The target was a thioredoxin family protein from Xanthocytophaga, possibly a single domain of the full protein, and the binder was a nanobody.

Target sequence: MKKISELDFSNEVIQTDGLQIVHFYNPYSSHSNDTDMILEELYKTHNDVNFFKINLLHCGMLCDRYGISLPCVLVFENGVLQDLLQDVITKDTLVTKLTSLLSSN

Starting nanobody: QVQLQESGGGLVQAGGSLKLSCTASGLIFSTNTMGWFRQIARKKREFVASITGIDGRPNYLDSVKGRFIISRDDAKNTLYLQMNSLKPEDTAVYYCAATKLQFILRRDRLFKYWGQGTQVTVSS

Predicted starting complex, target first:
Amino acid sequence: MKKISELDFSNEVIQTDGLQIVHFYNPYSSHSNDTDMILEELYKTHNDVNFFKINLLHCGMLCDRYGISLPCVLVFENGVLQDLLQDVITKDTLVTKLTSLLSSN
Amino acid sequence: QVQLQESGGGLVQAGGSLKLSCTASGLIFSTNTMGWFRQIARKKREFVASITGIDGRPNYLDSVKGRFIISRDDAKNTLYLQMNSLKPEDTAVYYCAATKLQFILRRDRLFKYWGQGTQVTVSS
Repeated sequence: MKKISELDFSNEVIQTDGLQIVHFYNPYSSHSNDTDMILEELYKTHNDVNFFKINLLHCGMLCDRYGISLPCVLVFENGVLQDLLQDVITKDTLVTKLTSLLSSN
Repeated sequence: QVQLQESGGGLVQAGGSLKLSCTASGLIFSTNTMGWFRQIARKKREFVASITGIDGRPNYLDSVKGRFIISRDDAKNTLYLQMNSLKPEDTAVYYCAATKLQFILRRDRLFKYWGQGTQVTVSS
């Protein structure tokens, strides 16, 4: 899964067509680590989806600019935010979201 | 506490125009994405338009693009929807909504604050 900085977010996520999943993670959170493991598994099986992660503790200006304050998974399609997932995120929830978005083409 | 109040709805003939207003208190437009949604009775709420807070980027439902214009007046803390070339299928209750997320958004579940709605009726 590609680790990106706040400087790359606009080019890699907002200005890129297709489906992007962005994990804003806290490296000291077990929920973030569990979510990261699920996303790495999905990354291996979804070549048509772009997966990114951003360290929440190192994205101060980006997070303030976009209104992000807690660990989350953002789902973008063609520069439009389709969903925001927080707290306990399960594999079934993520698979359901991906399946729905990919089939709506 | 955030409060949103819509106004400017009414009855208009097809081809006509209306301008909706939404006054806000307890939030600042530069730190919120604002949106308009509409709902016909017993149907799901439908996205109409949104405008991001930080850079003022508008986004529209395809069927209203070119006819509707979203705008805001930060000094008056007021959101607008100019609706031109109105069609009977535009008949709905129109809702103002807000979220702190600074992205282009279309999903009603991503908006936290909601007004009570204003009725727009377009007669043929």

The site combined helical residues (F9, I14, R65, Y66), loop residues (G67, I68) and strand residues (L74, F76, V80 to L84). The nanobody met it mainly through CDR3, with a contribution from I54 in CDR2. Numbering is sequential along each chain rather than following an antibody scheme. All structures and binding effects described here were computed and would need experiments to confirm them. Each candidate carried swaps in the nanobody and was compared with the incumbent, the best design up to that point.

The first candidate combined P58->A in CDR2 with K100->R in CDR3. P58 had no steady target contact, and K100 only grazed the target's Y66 and G67. The candidate scored above the starting design and became the incumbent. A58 and R100 behaved much like their predecessors, while the binder's L105 loosened against target L81, so the contacts did not explain the gain.

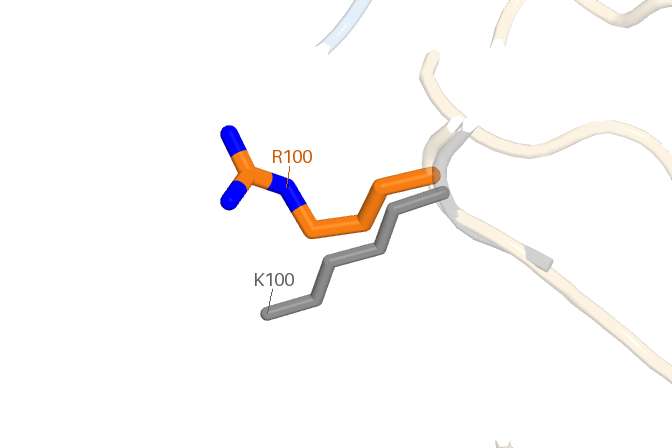
K100->R, with no target residue near enough to draw; in the close-ups, old side chains are gray, new ones orange and target residues blue. These views use one predicted model apiece and draw its polar contacts as dashes; some don't hold up in repeat predictions, and the text doesn't count them.

L105->V and L110->K altered two CDR3 leucines, the first brushing target V80 and L81, the second resting on L81 and L84. The pair was predicted to be severely damaging, and no reliable binding pose emerged. A charged lysine plausibly suited the leucine surface poorly, although the shorter valine may also have contributed.

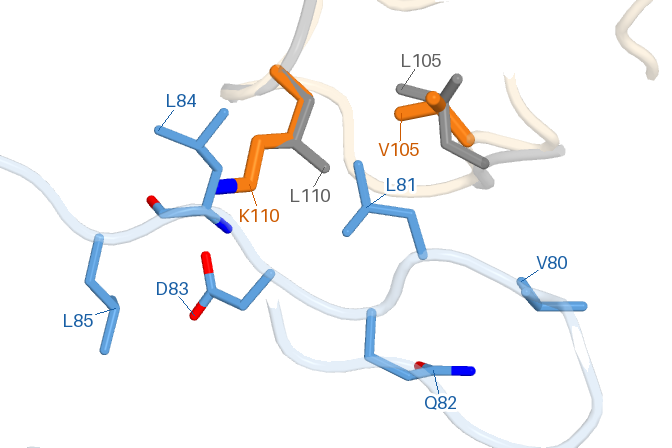
L110->K and L105->V, laid onto the incumbent's pose beside target residues V80 to L85.

R100->I replaced a marginal contact with target Y66 and G67, and L110->I again changed the residue lying on L81 and L84. This candidate scored far below the incumbent and could not be placed with confidence. Isoleucine is hydrophobic but branches nearer the backbone than leucine, so shape may have mattered at 110, unless losing R100 was responsible.

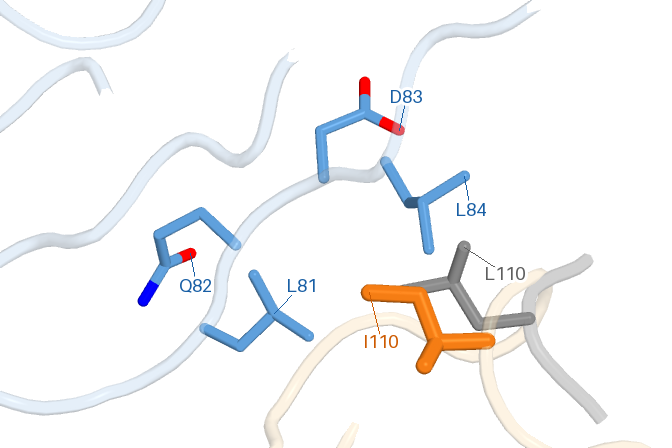
L110->I beside target residues L81 to L84.

Next came D55->G in CDR2 and R107->N in CDR3. D55 made no steady contact, whereas R107 hydrogen-bonded to the backbone of target Q82 and lay near the like-charged K97. Together the swaps were predicted to diminish binding sharply. N107 kept the hydrogen bond, and the binder's L105 and L110 gained packing on target L81 and D83, respectively, but I54 lost its hold on R65. Glycine may have made CDR2 too flexible to position its neighbour I54.

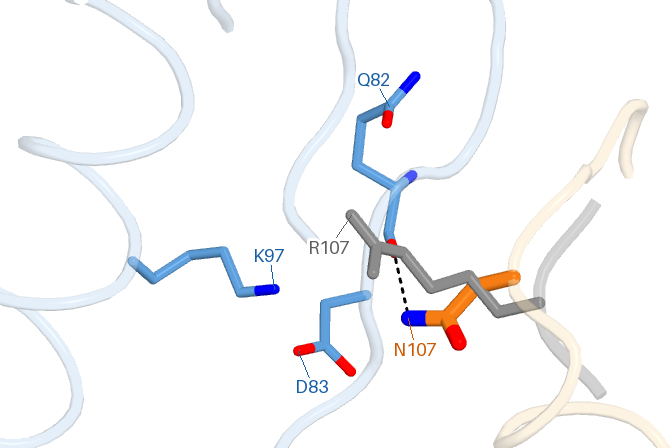
R107->N with target Q82, D83 and K97.

N32->Y in CDR1 and D108->E in CDR3 changed residues that had no lasting contact with the target. The combination was predicted to be advantageous, and both swaps were carried forward. Neither new side chain engaged the target, leaving the improvement without an evident cause at the interface.

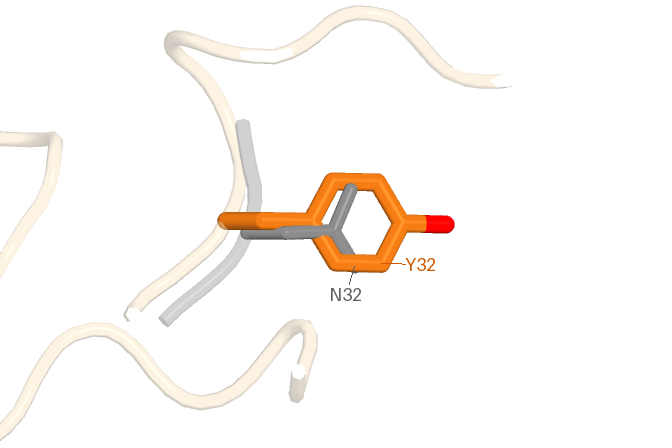
N32->Y, with no target residue close enough to be shown.

In CDR3, L101->M changed a residue packed against target L84, and R109->E reversed the charge of one that formed a salt bridge with D83. The result scored far below the incumbent. M101 reached both L81 and L84, but E109 made no steady contact. Replacing the aspartate's positive partner with another acid probably outweighed any extra packing.

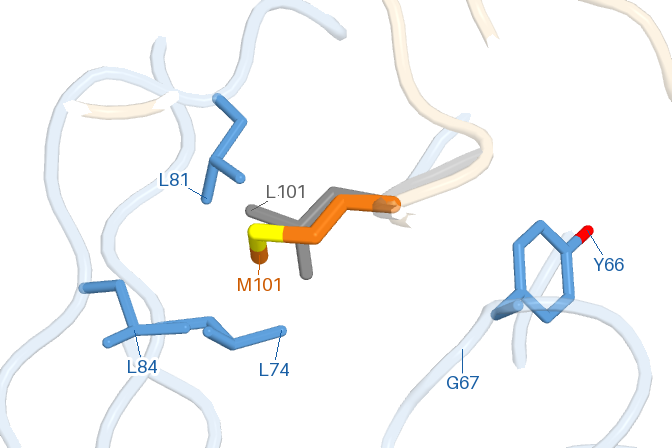
L101->M among target Y66, G67, L74, L81 and L84.

L105->Q and R109->S put neutral polar groups in place of a leucine, by now seated on target L81, and the arginine paired with D83. A steep fall in binding was predicted, with no dependable pose. Glutamine offers less hydrophobic surface and serine cannot form a salt bridge, so either could have been costly.

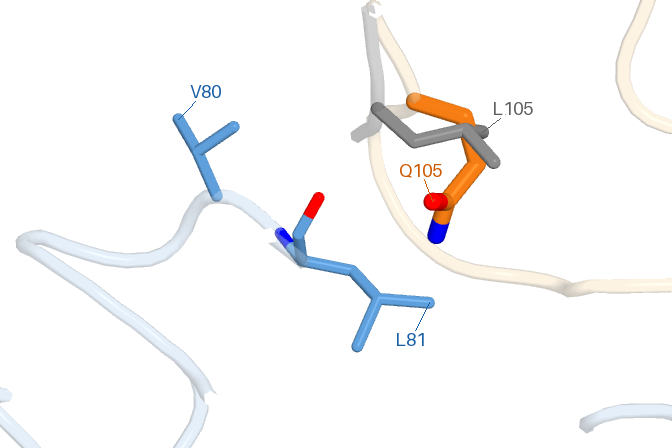
L105->Q, laid onto the incumbent's pose near target V80 and L81.

L105->Y and L110->P changed two leucines that both leaned on target L81. This candidate fell far below the incumbent in score, and its position on the target was uncertain. Tyrosine may have been too bulky, and proline, which restricts the backbone, may have distorted CDR3.

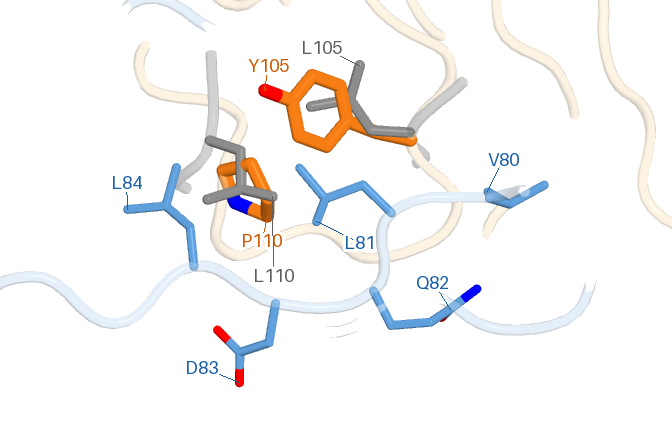
L105->Y and L110->P beside target residues V80 to L84.

I54->Y and F103->W enlarged two hydrophobic residues. I54 lay against target R65 and Y66, while F103 occupied a pocket formed by F9, I14, Y66, I68, L74, F76 and L81. The swaps were predicted to be strongly damaging. Y54 retained only R65, and W103 lost I68. The binder's Q102 also lost its backbone hydrogen bond with target Y66, and R107 traded its bond to the Q82 backbone for other contacts with that residue. The larger indole may have shifted CDR3, although Y54 could have shared the blame.

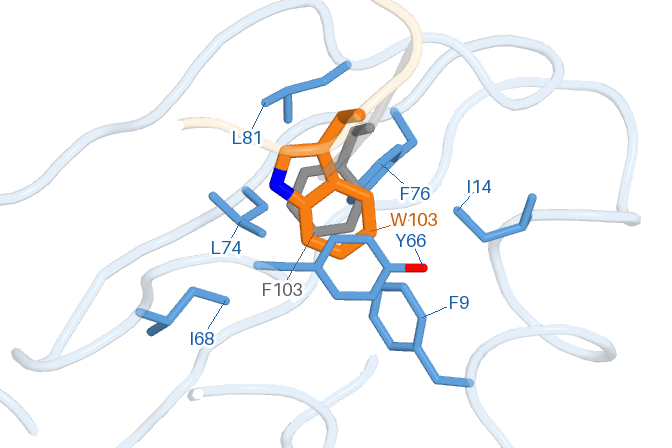
F103->W among target F9, I14, Y66, I68, L74, F76 and L81.

Another candidate paired R106->H, at a residue that just brushed target L81, with R107->F, at the residue bonded to the Q82 backbone. It scored far below the incumbent and yielded no trustworthy pose. Two rigid rings may have fitted this stretch less well than flexible, polar arginines.

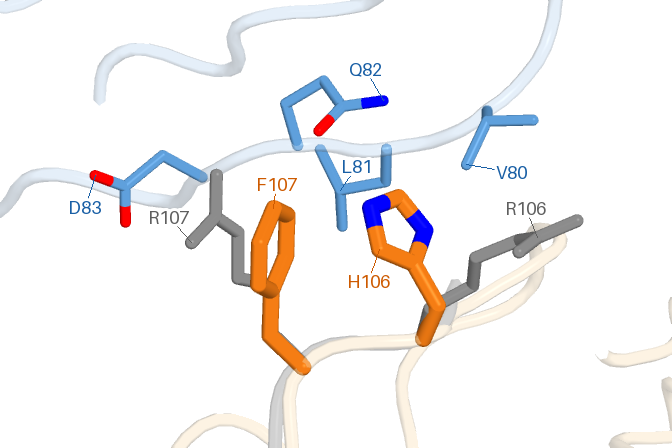
R107->F and R106->H, laid onto the incumbent's pose beside target residues V80 to D83.

L105->P and R109->Y revisited the contact with target L81 and the salt bridge with D83. Binding was predicted to diminish greatly, and no convincing complex was obtained. Tyrosine could not supply the positive charge, and proline may have strained the backbone beside the binder's I104, which hydrogen-bonded to target L81.

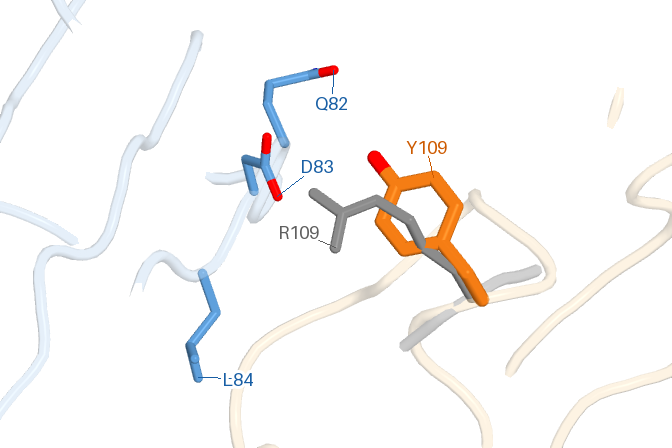
R109->Y, laid onto the incumbent's pose near target Q82, D83 and L84.

R107->S and R109->N neutralised the arginines that engaged the target's Q82 backbone and D83, respectively. The candidate scored below the incumbent. S107 barely reached Q82, and N109 had no steady contact. Any relief from repulsion by target K97 apparently did not repay the lost hydrogen bond and salt bridge.

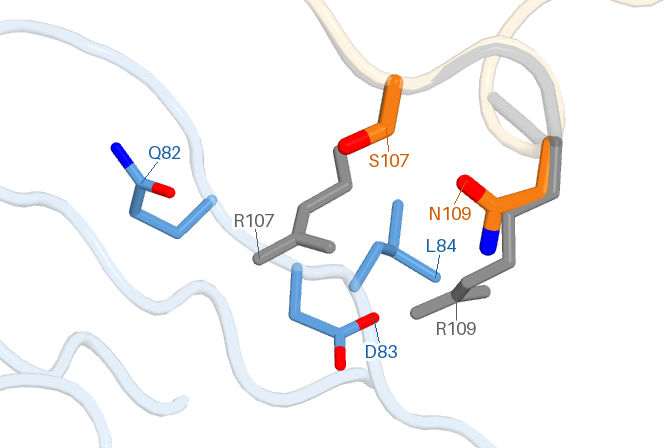
R107->S and R109->N with target Q82, D83 and L84.

L105->I was then combined with R107->N, changing the leucine on target L81 and the arginine that bonded to Q82 near K97. These swaps were predicted to boost binding, and the candidate became the incumbent. I105 still packed on L81, N107 preserved the bond to the Q82 backbone without the like-charge encounter, and the binder's L110 gained contact with target D83. Shedding the charge while keeping the bond was a plausible benefit, though I105 may also have helped. The result suggested that D55->G had been the liability when R107->N was tried earlier.

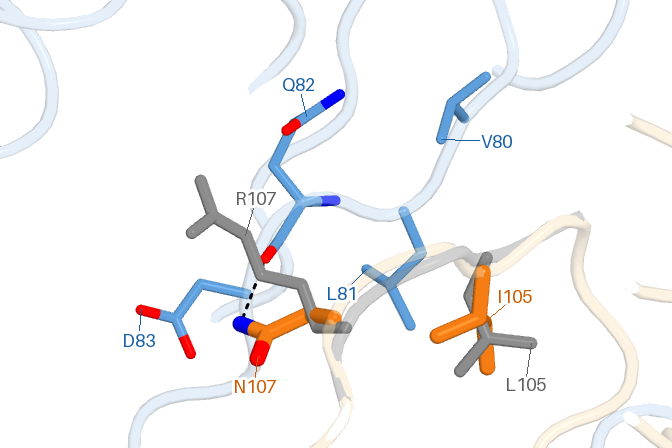
R107->N and L105->I beside target residues V80 to D83.

I54->T placed a smaller, more polar residue where isoleucine met target R65 and Y66, and F103->W again enlarged the occupant of the hydrophobic pocket. The pair was predicted to be highly damaging and gave no reliable pose. Tryptophan had now fared badly with two different partners, consistent with a pocket of limited size, although both partners had also removed I54.

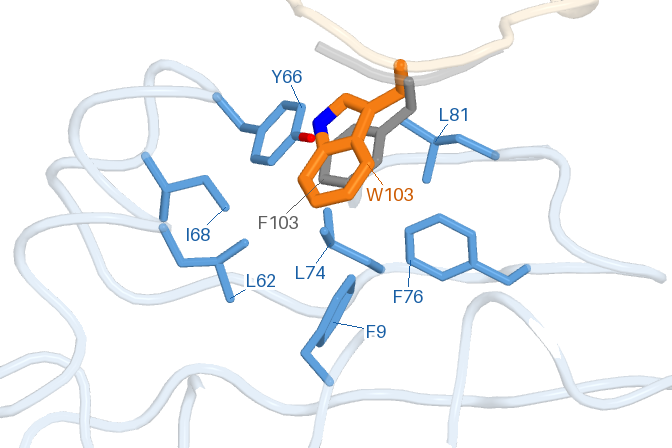
F103->W surrounded by target F9, L62, Y66, I68, L74, F76 and L81.

L101->N made the residue on target L84 polar, while F103->L removed the aromatic ring from the pocket. This design scored far below the incumbent, with no well-defined placement. Leucine may have underfilled a cavity lined partly by aromatic residues, and asparagine was probably a poor partner for L84.

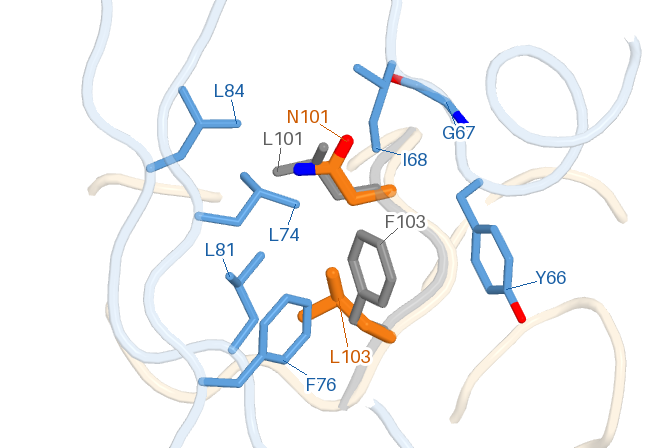
F103->L and L101->N, laid onto the incumbent's pose among target Y66, G67, I68, L74, F76, L81 and L84.

D55->G, at a position without steady contact, returned alongside R109->K, at the partner of target D83. The swaps were predicted to diminish binding. Despite its charge, K109 did not maintain the salt bridge, suggesting that arginine's reach and broad guanidinium group mattered. The binder's I54 also lost contact with target Y66, echoing its earlier loosening beside G55.

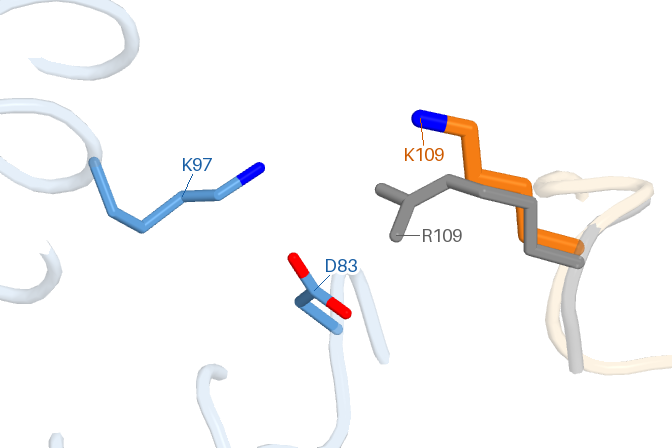
R109->K with target D83 and K97.

L101->G removed the side chain on target L84, and I104->V shortened a residue that packed on V80 and made a backbone hydrogen bond with L81. The predicted effect was severely damaging, and no pose could be trusted. Glycine's lack of packing and added flexibility seemed the likelier cause, but the trimmed contact at 104 could not be excluded.

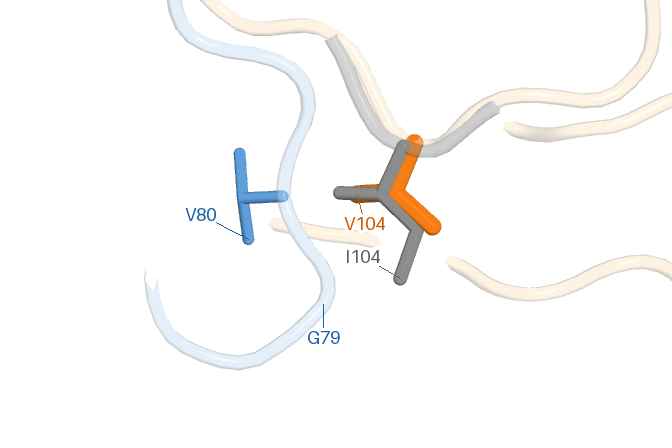
I104->V beside target G79 and V80.

T52->I changed a CDR2 residue with no steady contact, and I105->M changed the isoleucine resting on target L81. The candidate scored below the incumbent. M105 still packed on L81 and I52 made no lasting contact, but the binder's I54 and R106 lost their packing on target Y66 and V80, respectively. Each swap may have unsettled a neighbour in its own loop.

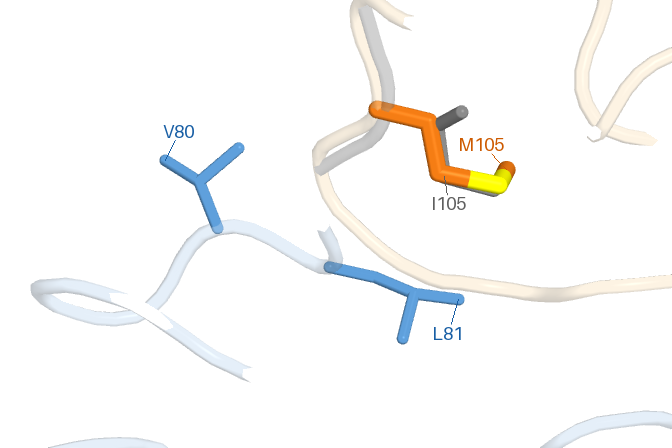
I105->M beside target V80 and L81.

F103->S put a small polar residue in place of the pocket-filling ring, and L110->M changed the leucine lying across target L81, D83 and L84. A large loss of binding was predicted, without a credible pose. Serine would have left the hydrophobic pocket mostly empty, which probably overshadowed any effect of methionine.

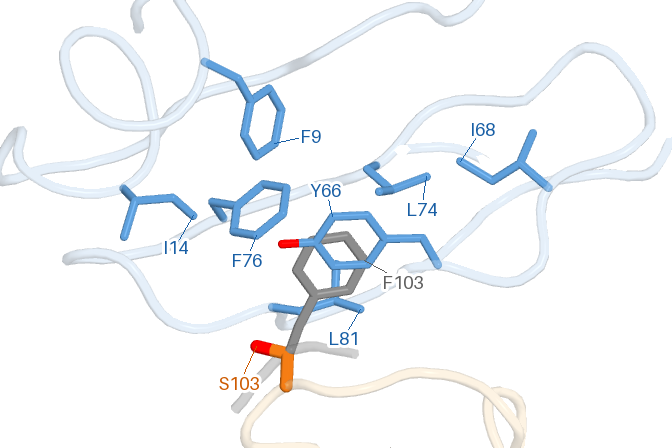
F103->S among target F9, I14, Y66, I68, L74, F76 and L81.

The best design overall therefore carried N32->Y, P58->A, K100->R, L105->I, R107->N and D108->E. It scored far above the starting nanobody, and its interface was predicted with confidence.

Final nanobody: QVQLQESGGGLVQAGGSLKLSCTASGLIFSTYTMGWFRQIARKKREFVASITGIDGRANYLDSVKGRFIISRDDAKNTLYLQMNSLKPEDTAVYYCAATRLQFIIRNERLFKYWGQGTQVTVSS

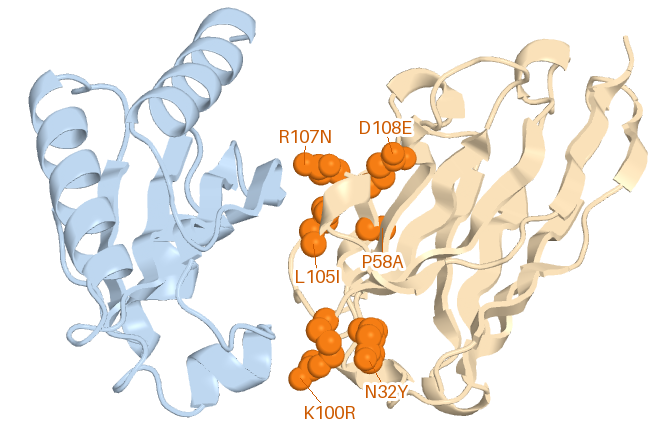
The whole final complex, with the target in pale blue, the binder in pale orange and side chains that differ from the start as orange spheres.

Because swaps came in pairs, the preferences at individual positions remained inferences. The predictions favoured a CDR3 anchored by phenylalanine at 103 in the target's hydrophobic pocket, flanked by backbone hydrogen bonds from Q102 to target Y66 and from I104 to target L81. Around this anchor they favoured aliphatic side chains: leucines at 101 and 110 and isoleucines at 104 and 105 to cover target V80, L81 and L84, with isoleucine at 54 against R65 and Y66. At the polar edge, they favoured arginine at 109 for target D83, arginine at 106 along V80, and asparagine at 107, which bonded to the Q82 backbone without bringing positive charge near K97.

The predictions argued against resizing the ring at 103, replacing R109 even with lysine, or altering L110, and against glycine at 55 or 101 and proline at 105. On this evidence, the target was best served by keeping the hydrophobic anchor and salt bridge intact and refining the residues around them.